# Nanobody design against a Myxococcus YncE family protein

The target was a YncE family protein from Myxococcus, possibly a single domain of it.

Target sequence: MDPRFSARGPGMSAVGPAGIALAPDGSTLVINTFGPGRLFVIRPGTRGQGPSVREVSLPRRLENPDGMRFAPDGRLLLVEGATRSGDGRLVRIDVLGKSRGAKVLEVLASGMESPVNLTVSDEGTVWVTEARLRDRILRGPEAALPQVFWVASLPLPR

Starting nanobody (VHH): EVQLLESGGGLVQPGGSLRLSCAASGRSISDYDMAWFRQAPGKERELVSEITTEGDISYADSVKGRFTISRDNSKNTLYLQMNSLKPEDTAVYYCNAIQYYGRDGDPYWGQGTLVTVSS

In silico complex, binder last:
């Protein structure tokens, strides 16, 4: 395990990544950690070279990133569960682009209720599942699990 | 286990200021994402401000520019400086610490301190 994937803190066990996406090249992976919200690009090695792992520089910490999928244009889509703030978001990032410095986080939708996963059609419609996990974070492990969750959709802007 | 004790709440006139403190014991606050939440009567508890283990700070839009979160690791204490208080800031304010592992976390809460902004 690359130690950069660890979410460190008192009494914590080893890293548990939350989301993963395979890039269009079929071999580059992006993973995230749920808290603290970080994002990593993993490129497998070629013959004679080991895999590389690079943390993506972001203008802010992601708030509980979860499901991820590459859009047809090659940019990454991800959801932020935002379980403490309650402002769940769908974000687009050109994680594989060649720009230096922090990547731009483009917020495509906000105010979502604990979004956890997504998919996107070839035509650019995004579908998002909302799992309503916020109450457990706010009230602890004894909070009631939700009985209802939603699926939302939106067109990807250009 | 971390234990959290809030203080500094009270009655204040609109436009006034208060400084809330959250004294922690058992564990260092530097190991946690620390936050202030508030709950007004009849409303859900809402995030007011957070300071992460890495030092990133955020504020709810309703308090941005008026409230300042800070921590003093040597005193193991989290603070919320509240300026330009409004009647809608009336609530019980809670200190929160959380540490994530995977898609789960262990939240710790204080008992709360009441802030009343009365004209």
């Amino acid at each position: 395990m690359d130690p950069r994937f660890s979410a460190r803190g008192p009494g914590m066990s080893a890293v548990g990544p939350a989301g993963i996406a395979l890039a269009p090249d079929g071999s580059t992976l992006v993973i995230n950690t749920f808290g603290p919200g970080r994002l990593f690009v993993i490129r497998p090695g070629t013959r004679g070279q080991g895999p590389s792992v690079r943390e993506v520089s972001l203008p802010r910490r992601l708030e509980n990133p979860d499901g991820m999928r590459f859009a047809p244009d090659g940019r990454l889509l991800l959801v932020e569960g935002a379980t403490r703030s309650g402002d769940g978001r769908l974000v687009r990032i050109d994680v594989l682009g060649k720009s230096r410095g922090a990547k731009v986080l483009e917020v495509l939708a906000s105010g979502m209720e604990s979004p956890v996963n997504l998919t996107v059609s070839d035509e650019g419609t995004v579908w998002v599942t909302e799992a309503r996990l916020r109450d457990r974070i706010l009230r602890g492990p004894e909070a009631a699990l939700p009985q209802v969750f939603w699926v939302a959709s939106l067109p990807l802007p250009r | 286990e971390v234990q959290l004790l809030e203080s500094g709440g009270g009655l204040v006139q609109p436009g006034g200021s208060l400084r809330l403190s959250c004294a922690a014991s058992g564990r260092s606050i530097s190991d946690y994402d620390m936050a202030w939440f508030r709950q007004a009567p009849g409303k859900e508890r809402e995030l007011v401000s957070e300071i992460t283990t890495e030092g990133d700070i955020s504020y709810a839009d309703s308090v941005k520019g008026r409230f300042t979160i800070s921590r003093d690791n040597s005193k193991n204490t989290l603070y919320l400086q509240m300026n330009s208080l409004k009647p809608e800031d009336t609530a019980v304010y809670y200190c929160n610490a959380i540490q994530y592992y995977g898609r789960d976390g262990d939240p710790y809460w204080g008992q709360g301190t009441l802030v009343t902004v009365s004209s």

The target site comprised helical residues S13 to V15, R134 and I137 to R139; strand residues A18, R38 and D66; and loop residues G16, P17, F34 to P36, R61 to N64, T83 to S85, G140 and P141. Numbering runs sequentially along each chain, without an antibody scheme, and every swap is in the binder. Nothing was assayed: all structures and binding effects were predicted by a model.

## 1. T52N and P107D

The first mutant changed T52 in CDR2 and P107 in CDR3. The starting design had no dependable pose, so neither had assignable contacts. With T52N and P107D engineered in, the target was predicted to find the binder a looser partner. The mutant also lacked a reliable placement, leaving no contacts to explain the decline.

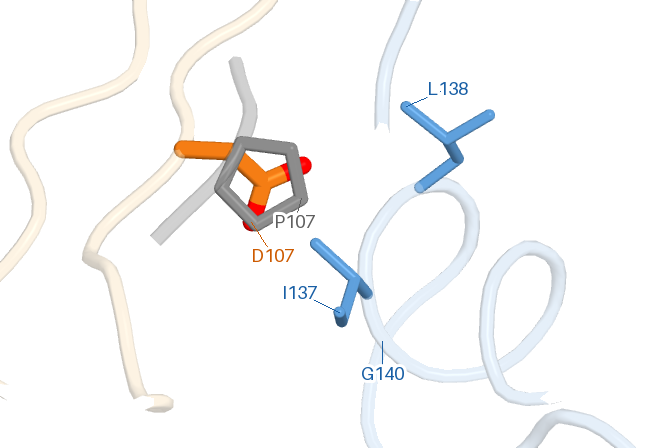
P107D near target I137, L138 and G140, with the old side chain gray, the new one orange and target residues blue. Here and below, any dashes link polar atoms that lie close in one sampled model; the text counts only contacts that most of the models share.

## 2. D33N and E54D

D33 in CDR1 and E54 in CDR2 likewise had no known partners. D33N and E54D rendered the binder more potent in prediction, and this mutant became the current lead.

A defined pose emerged. The backbone of binder N33 hydrogen-bonded to target R84, while binder D54 lay against target P36 and formed a salt bridge with R61. Removing one charge and shortening another side chain may have improved the fit, but their contributions could not be separated.

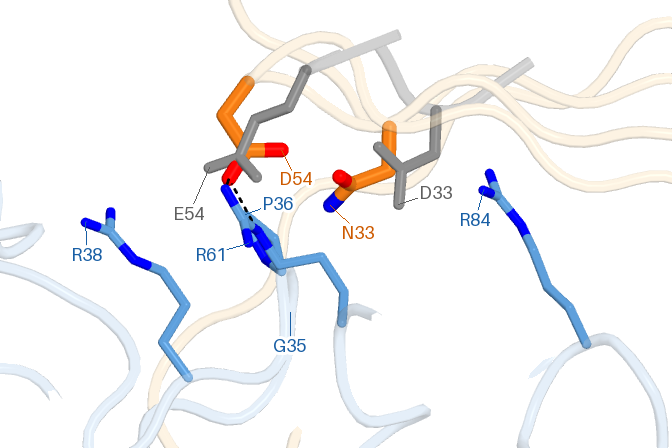
E54D and D33N with target G35, P36, R38, R61 and R84.

## 3. N96G and Y101E

In CDR3, N96 hydrogen-bonded to target R84 and Y101 rested on target V15. Applied to the current lead, N96G and Y101E were predicted to be severely detrimental. The pose became uncertain. Glycine removed a hydrogen-bonding side chain and glutamate brought charge toward a nonpolar residue; either could have been responsible.

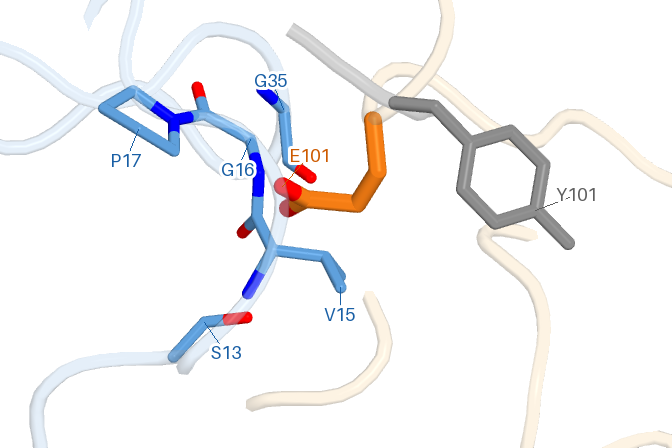
Y101E, laid onto the earlier design's pose, with target S13, V15, G16, P17 and G35.

## 4. P107Q

P107 in CDR3 sat against target L138. With P107Q, the target was expected to find an essentially unchanged partner, and the swap was not kept.

Q107 hydrogen-bonded to target R84, and binder Y100 to target T83. Binder E44 gained a salt bridge with target R134 but approached the like-charged D135. Meanwhile, binder N33 and A35 lost their R84 contacts, and W109 lost its bond to the target L138 backbone. Gains and losses apparently cancelled.

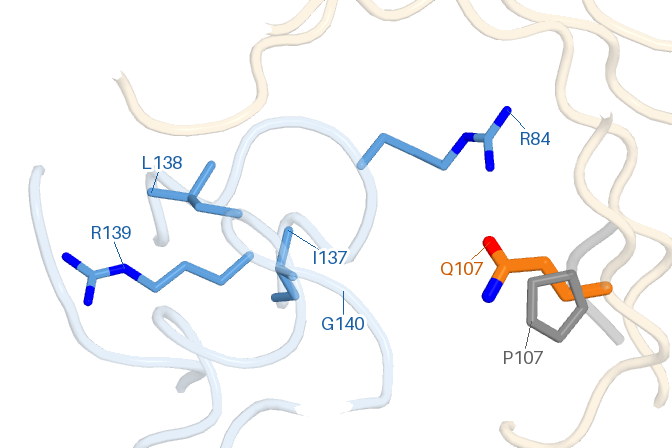
P107Q with target R84 and I137 to G140.

## 5. Y100F and R103G

In CDR3, Y100 covered target F34 and G35 and hydrogen-bonded to N64, while R103 touched target F34 and formed a salt bridge with D66. Y100F and R103G made the modelled binder far less potent than the current lead. No trustworthy pose remained. Both the hydroxyl and the positive charge were gone, so this mutant alone could not show which mattered.

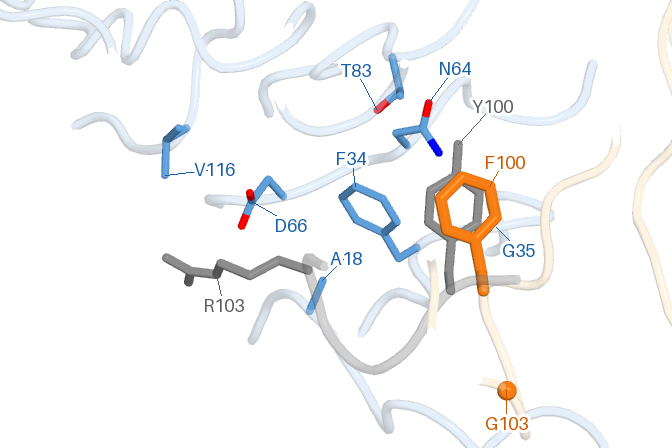
Y100F and R103G with target A18, F34, G35, N64, D66, T83 and V116.

## 6. R103Q

This mutant changed only R103, the partner of target F34 and D66. R103Q was predicted to be strongly detrimental to binding. The model again could not place the binder reliably. Glutamine is polar but shorter and uncharged, suggesting that D66 needed a positive partner within reach. The same loss could have accounted for the previous result.

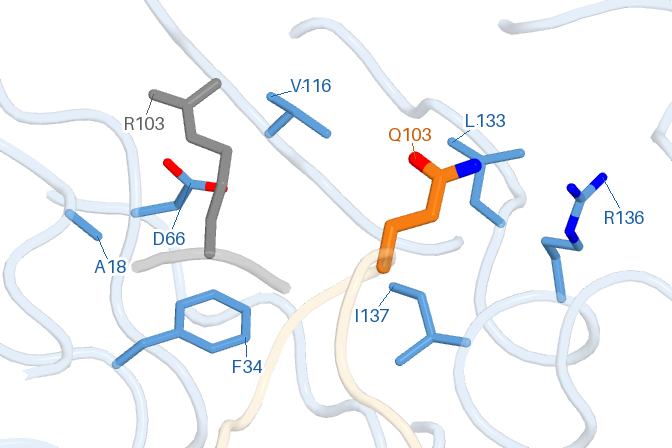
R103Q, laid onto the earlier design's pose, with target A18, F34, D66, V116, L133, R136 and I137.

## 7. T53I and I98L

T53 in CDR2 only grazed target P36, and I98 in CDR3 leaned on target R84. With T53I and I98L, the target was predicted to find a looser partner.

I53 contacted target S13 and P36, and L98 reached I137 as well as R84. Binder D56 paired with target R61 and Y100 bonded to T83, but binder A35 left R84 and T52 left P36. The added contacts may have displaced better ones, though they offered no clear explanation.

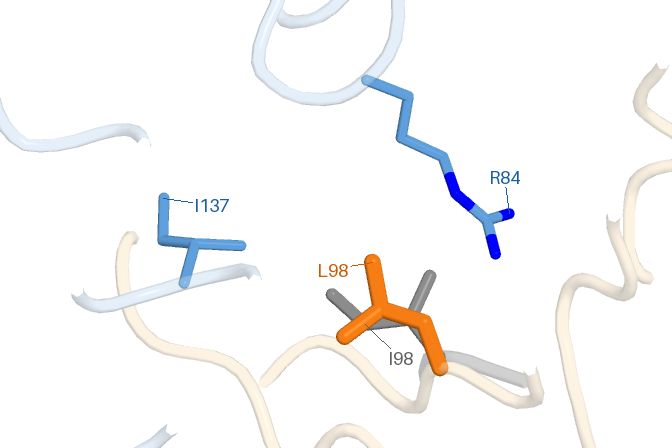
I98L with target R84 and I137.

## 8. D54T

D54 in CDR2 touched target P36 and held a salt bridge with R61. D54T left the binder about as potent in prediction as the current lead, which stayed in place.

T54 scarcely reached either residue. However, binder D56 took over the R61 salt bridge, which probably cushioned the loss. Binder R103 also settled against target D66, while A35 lost contact with R84.

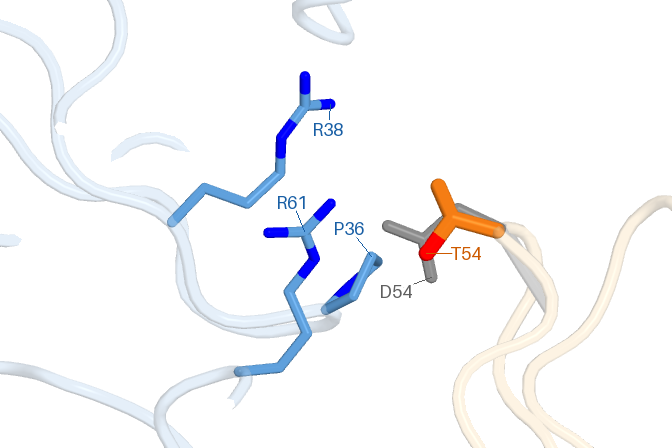
D54T with target P36, R38 and R61.

## 9. D56A

In the current lead, D56 of CDR2 lay against target R61 without a salt bridge. Applied to this binder, D56A was predicted to be beneficial, and it was carried forward.

A56 kept the R61 contact, and binder R103 gained close contact with target D66. With D54 already pairing with R61, the neighbouring carboxylate may have cost more in desolvation and repulsion than it returned.

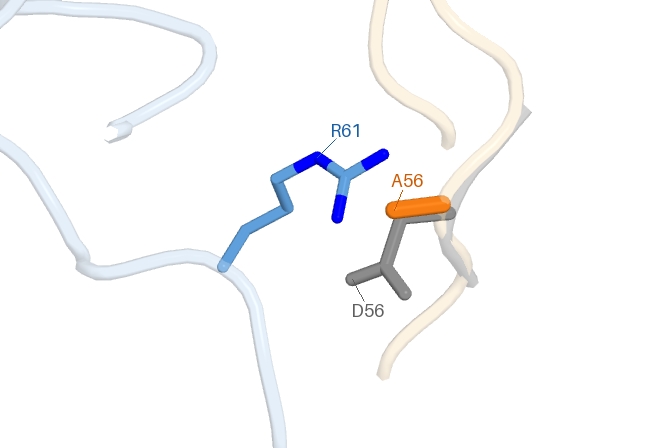
D56A with target R61.

## 10. T52I

T52 in CDR2 rested on target P36. With T52I engineered in, the target was expected to find a much looser partner.

I52 still touched P36, and binder Y100 gained a bond to target T83. However, binder N33 lost its hydrogen bond to the target G35 backbone, and A56 separated from R61. The larger branched side chain may have pushed its neighbours out of position.

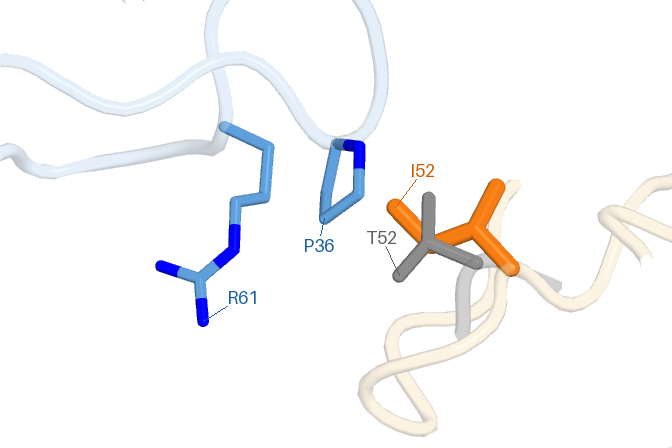
T52I with target P36 and R61.

## 11. Y100W and R103K

Y100 contacted target F34 and G35 and bonded to N64; R103 lay along target F34 and D66, pairing with the latter's charge. Y100W and R103K rendered the modelled binder more potent, and both entered the current lead.

W100 stayed on F34 and G35 without the N64 bond. K103 preserved arginine's contacts and salt bridge and also reached target A18. The broader ring or the slimmer cation may have fitted better, but neither was tested alone.

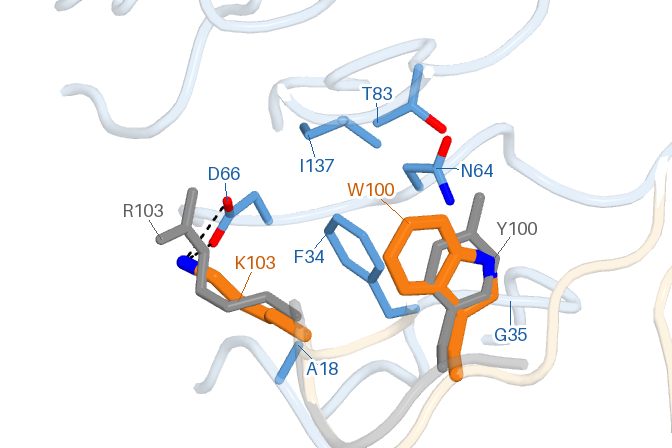
Y100W and R103K with target A18, F34, G35, N64, D66, T83 and I137.

## 12. D54L and Y101F

D54 now formed salt bridges with target R38 and R61 while touching P36, and Y101 rested on target V15. Together, D54L and Y101F were predicted to be highly detrimental. The binder lost its defined placement. Leucine could not pair with the arginines, and D56 was no longer available to substitute. That was a plausible cause, although the tyrosine hydroxyl had also gone.

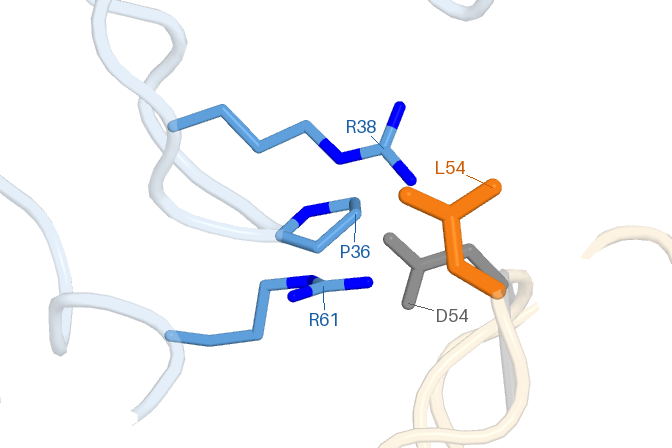
D54L, laid onto the earlier design's pose, with target P36, R38 and R61.

## 13. T52R

T52 still sat against target P36. With T52R, the target was predicted to find a far looser partner.

R52 hydrogen-bonded to the backbones of target P36 and L62, and binder P107 reached target G140. Yet binder D54 lost its P36 contact and R38 salt bridge, and W109 slipped off target L138. A long cation beside the target's arginines probably disturbed more than its new bonds repaid.

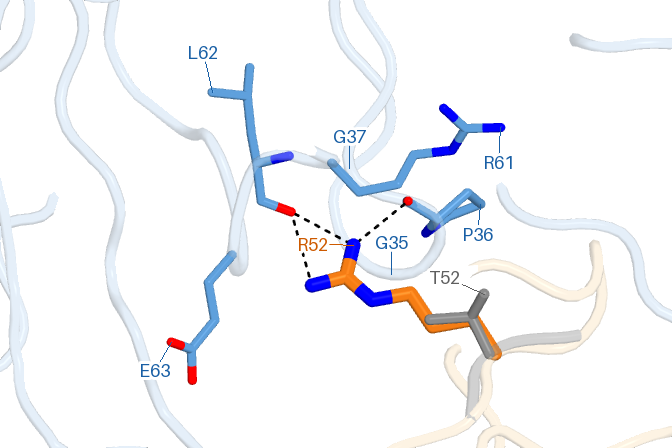
T52R with target G35 to G37 and R61 to E63.

## 14. T52Y

This swap put an aromatic ring in place of T52, the neighbour of target P36. T52Y rendered the binder more potent in prediction, and the mutant became the current lead.

Y52 lay against both P36 and R61, and binder P107 reached target G140. Binder E50 lost some close contact with target R84 and approached the like-charged E63, evidently at tolerable cost. A flat, neutral ring may have suited the proline and arginine surfaces better than branched isoleucine or charged arginine.

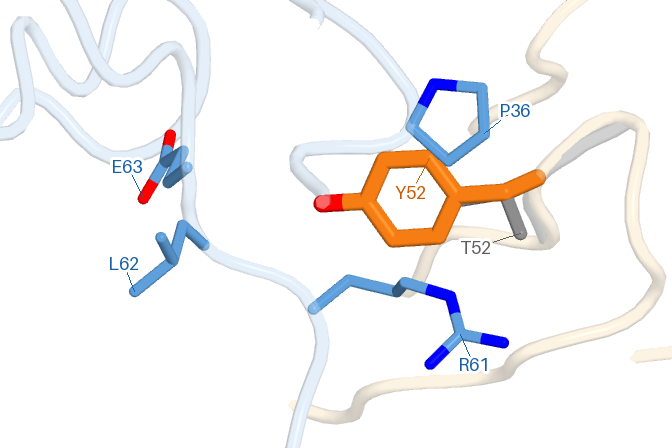
T52Y with target P36 and R61 to E63.

## 15. N33D and W100Y

N33 bonded to the target G35 backbone and, through its own backbone, to R84. W100 by now contacted target I137 as well as F34 and G35. Applied to the current lead, the reversions N33D and W100Y were predicted to be very detrimental.

D33 retained only the R84 bond. Y100 kept F34 and G35 and regained N64 but missed I137, while binder I98 met target R84. Aspartate lacks asparagine's side-chain hydrogen-bond donor, and tyrosine covers less surface than tryptophan; either loss could have mattered.

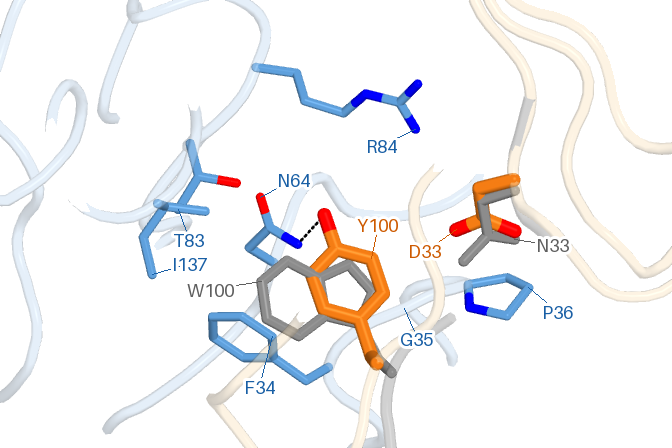
W100Y and N33D with target F34 to P36, N64, T83, R84 and I137.

## 16. Y101F

Y101 lay against target V15 and G16. With Y101F alone, the target was expected to find a practically unchanged partner, and tyrosine was retained. F101 made no consistent target contact, so those interactions seemed to contribute little. This pointed toward D54L as the main problem in mutant 12, although the backgrounds differed.

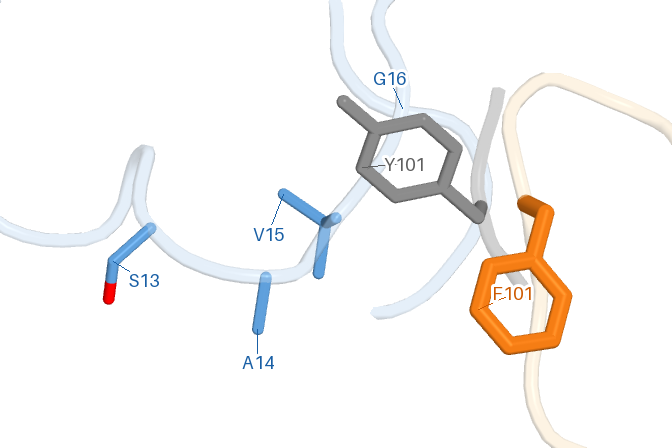
Y101F with target S13 to G16.

## 17. M34Y and P107Y

Binder M34 in CDR1 only brushed target R84, while P107 lay along target L138, R139 and G140. M34Y and P107Y made the modelled binder far less potent than the current lead.

Y34 remained marginal, and Y107 touched target I137 instead. Binder W100 lost I137, and the backbone bonds from binder N33 to target R84 and binder G102 to target V15 disappeared. New R84 contacts from binder E50 and I98 did not compensate. Y107 may have crowded CDR3, though Y34 could also have strained the fold.

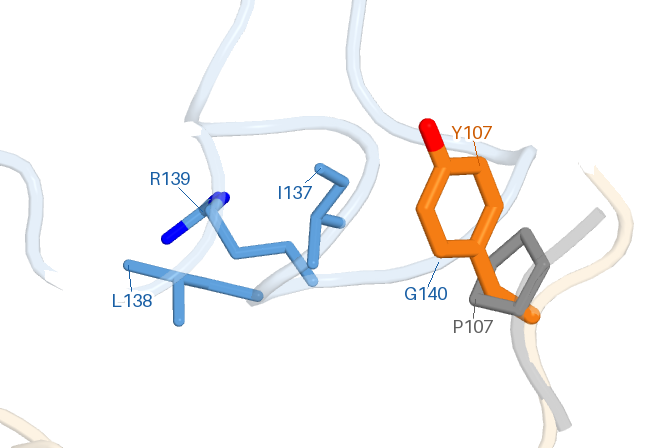
P107Y with target I137 to G140.

## What the predictions favored

The best design was mutant 14, carrying D33N, T52Y, E54D, D56A, Y100W and R103K. It was predicted to bind far better than the start, with a confidently modelled interface.

Final sequence: EVQLLESGGGLVQPGGSLRLSCAASGRSISDYNMAWFRQAPGKERELVSEIYTDGAISYADSVKGRFTISRDNSKNTLYLQMNSLKPEDTAVYYCNAIQWYGKDGDPYWGQGTLVTVSS

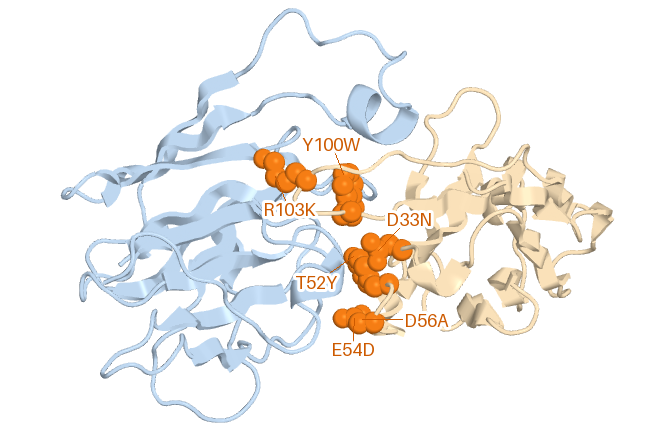
The final complex, with the target pale blue, the binder pale orange and side chains differing from the start as orange spheres.

In CDR3, the predictions favored a cation at 103 for target D66 and a broad aromatic at 100 over target F34, G35 and I137. Binder G102 bonded backbone to backbone with target V15, while P107 and framework W109 covered target L138. Position 101 accepted tyrosine or phenylalanine.

In CDR2, they favored tyrosine at 52 against target P36 and R61, aspartate at 54 for R38 and R61, and small, neutral alanine at 56. Asparagine at 33 in CDR1 linked target G35 and R84. That arginine was also held by hydrogen bonding from binder N96, a salt bridge from E50, and contact with A35 and framework F37 and L47.

The predictions argued most clearly against removing the charge at 103 or placing isoleucine or arginine at 52. Leucine at 54, glycine at 96, glutamate at 101 and tyrosine at 34 or 107 were also suspect, but appeared only in paired swaps.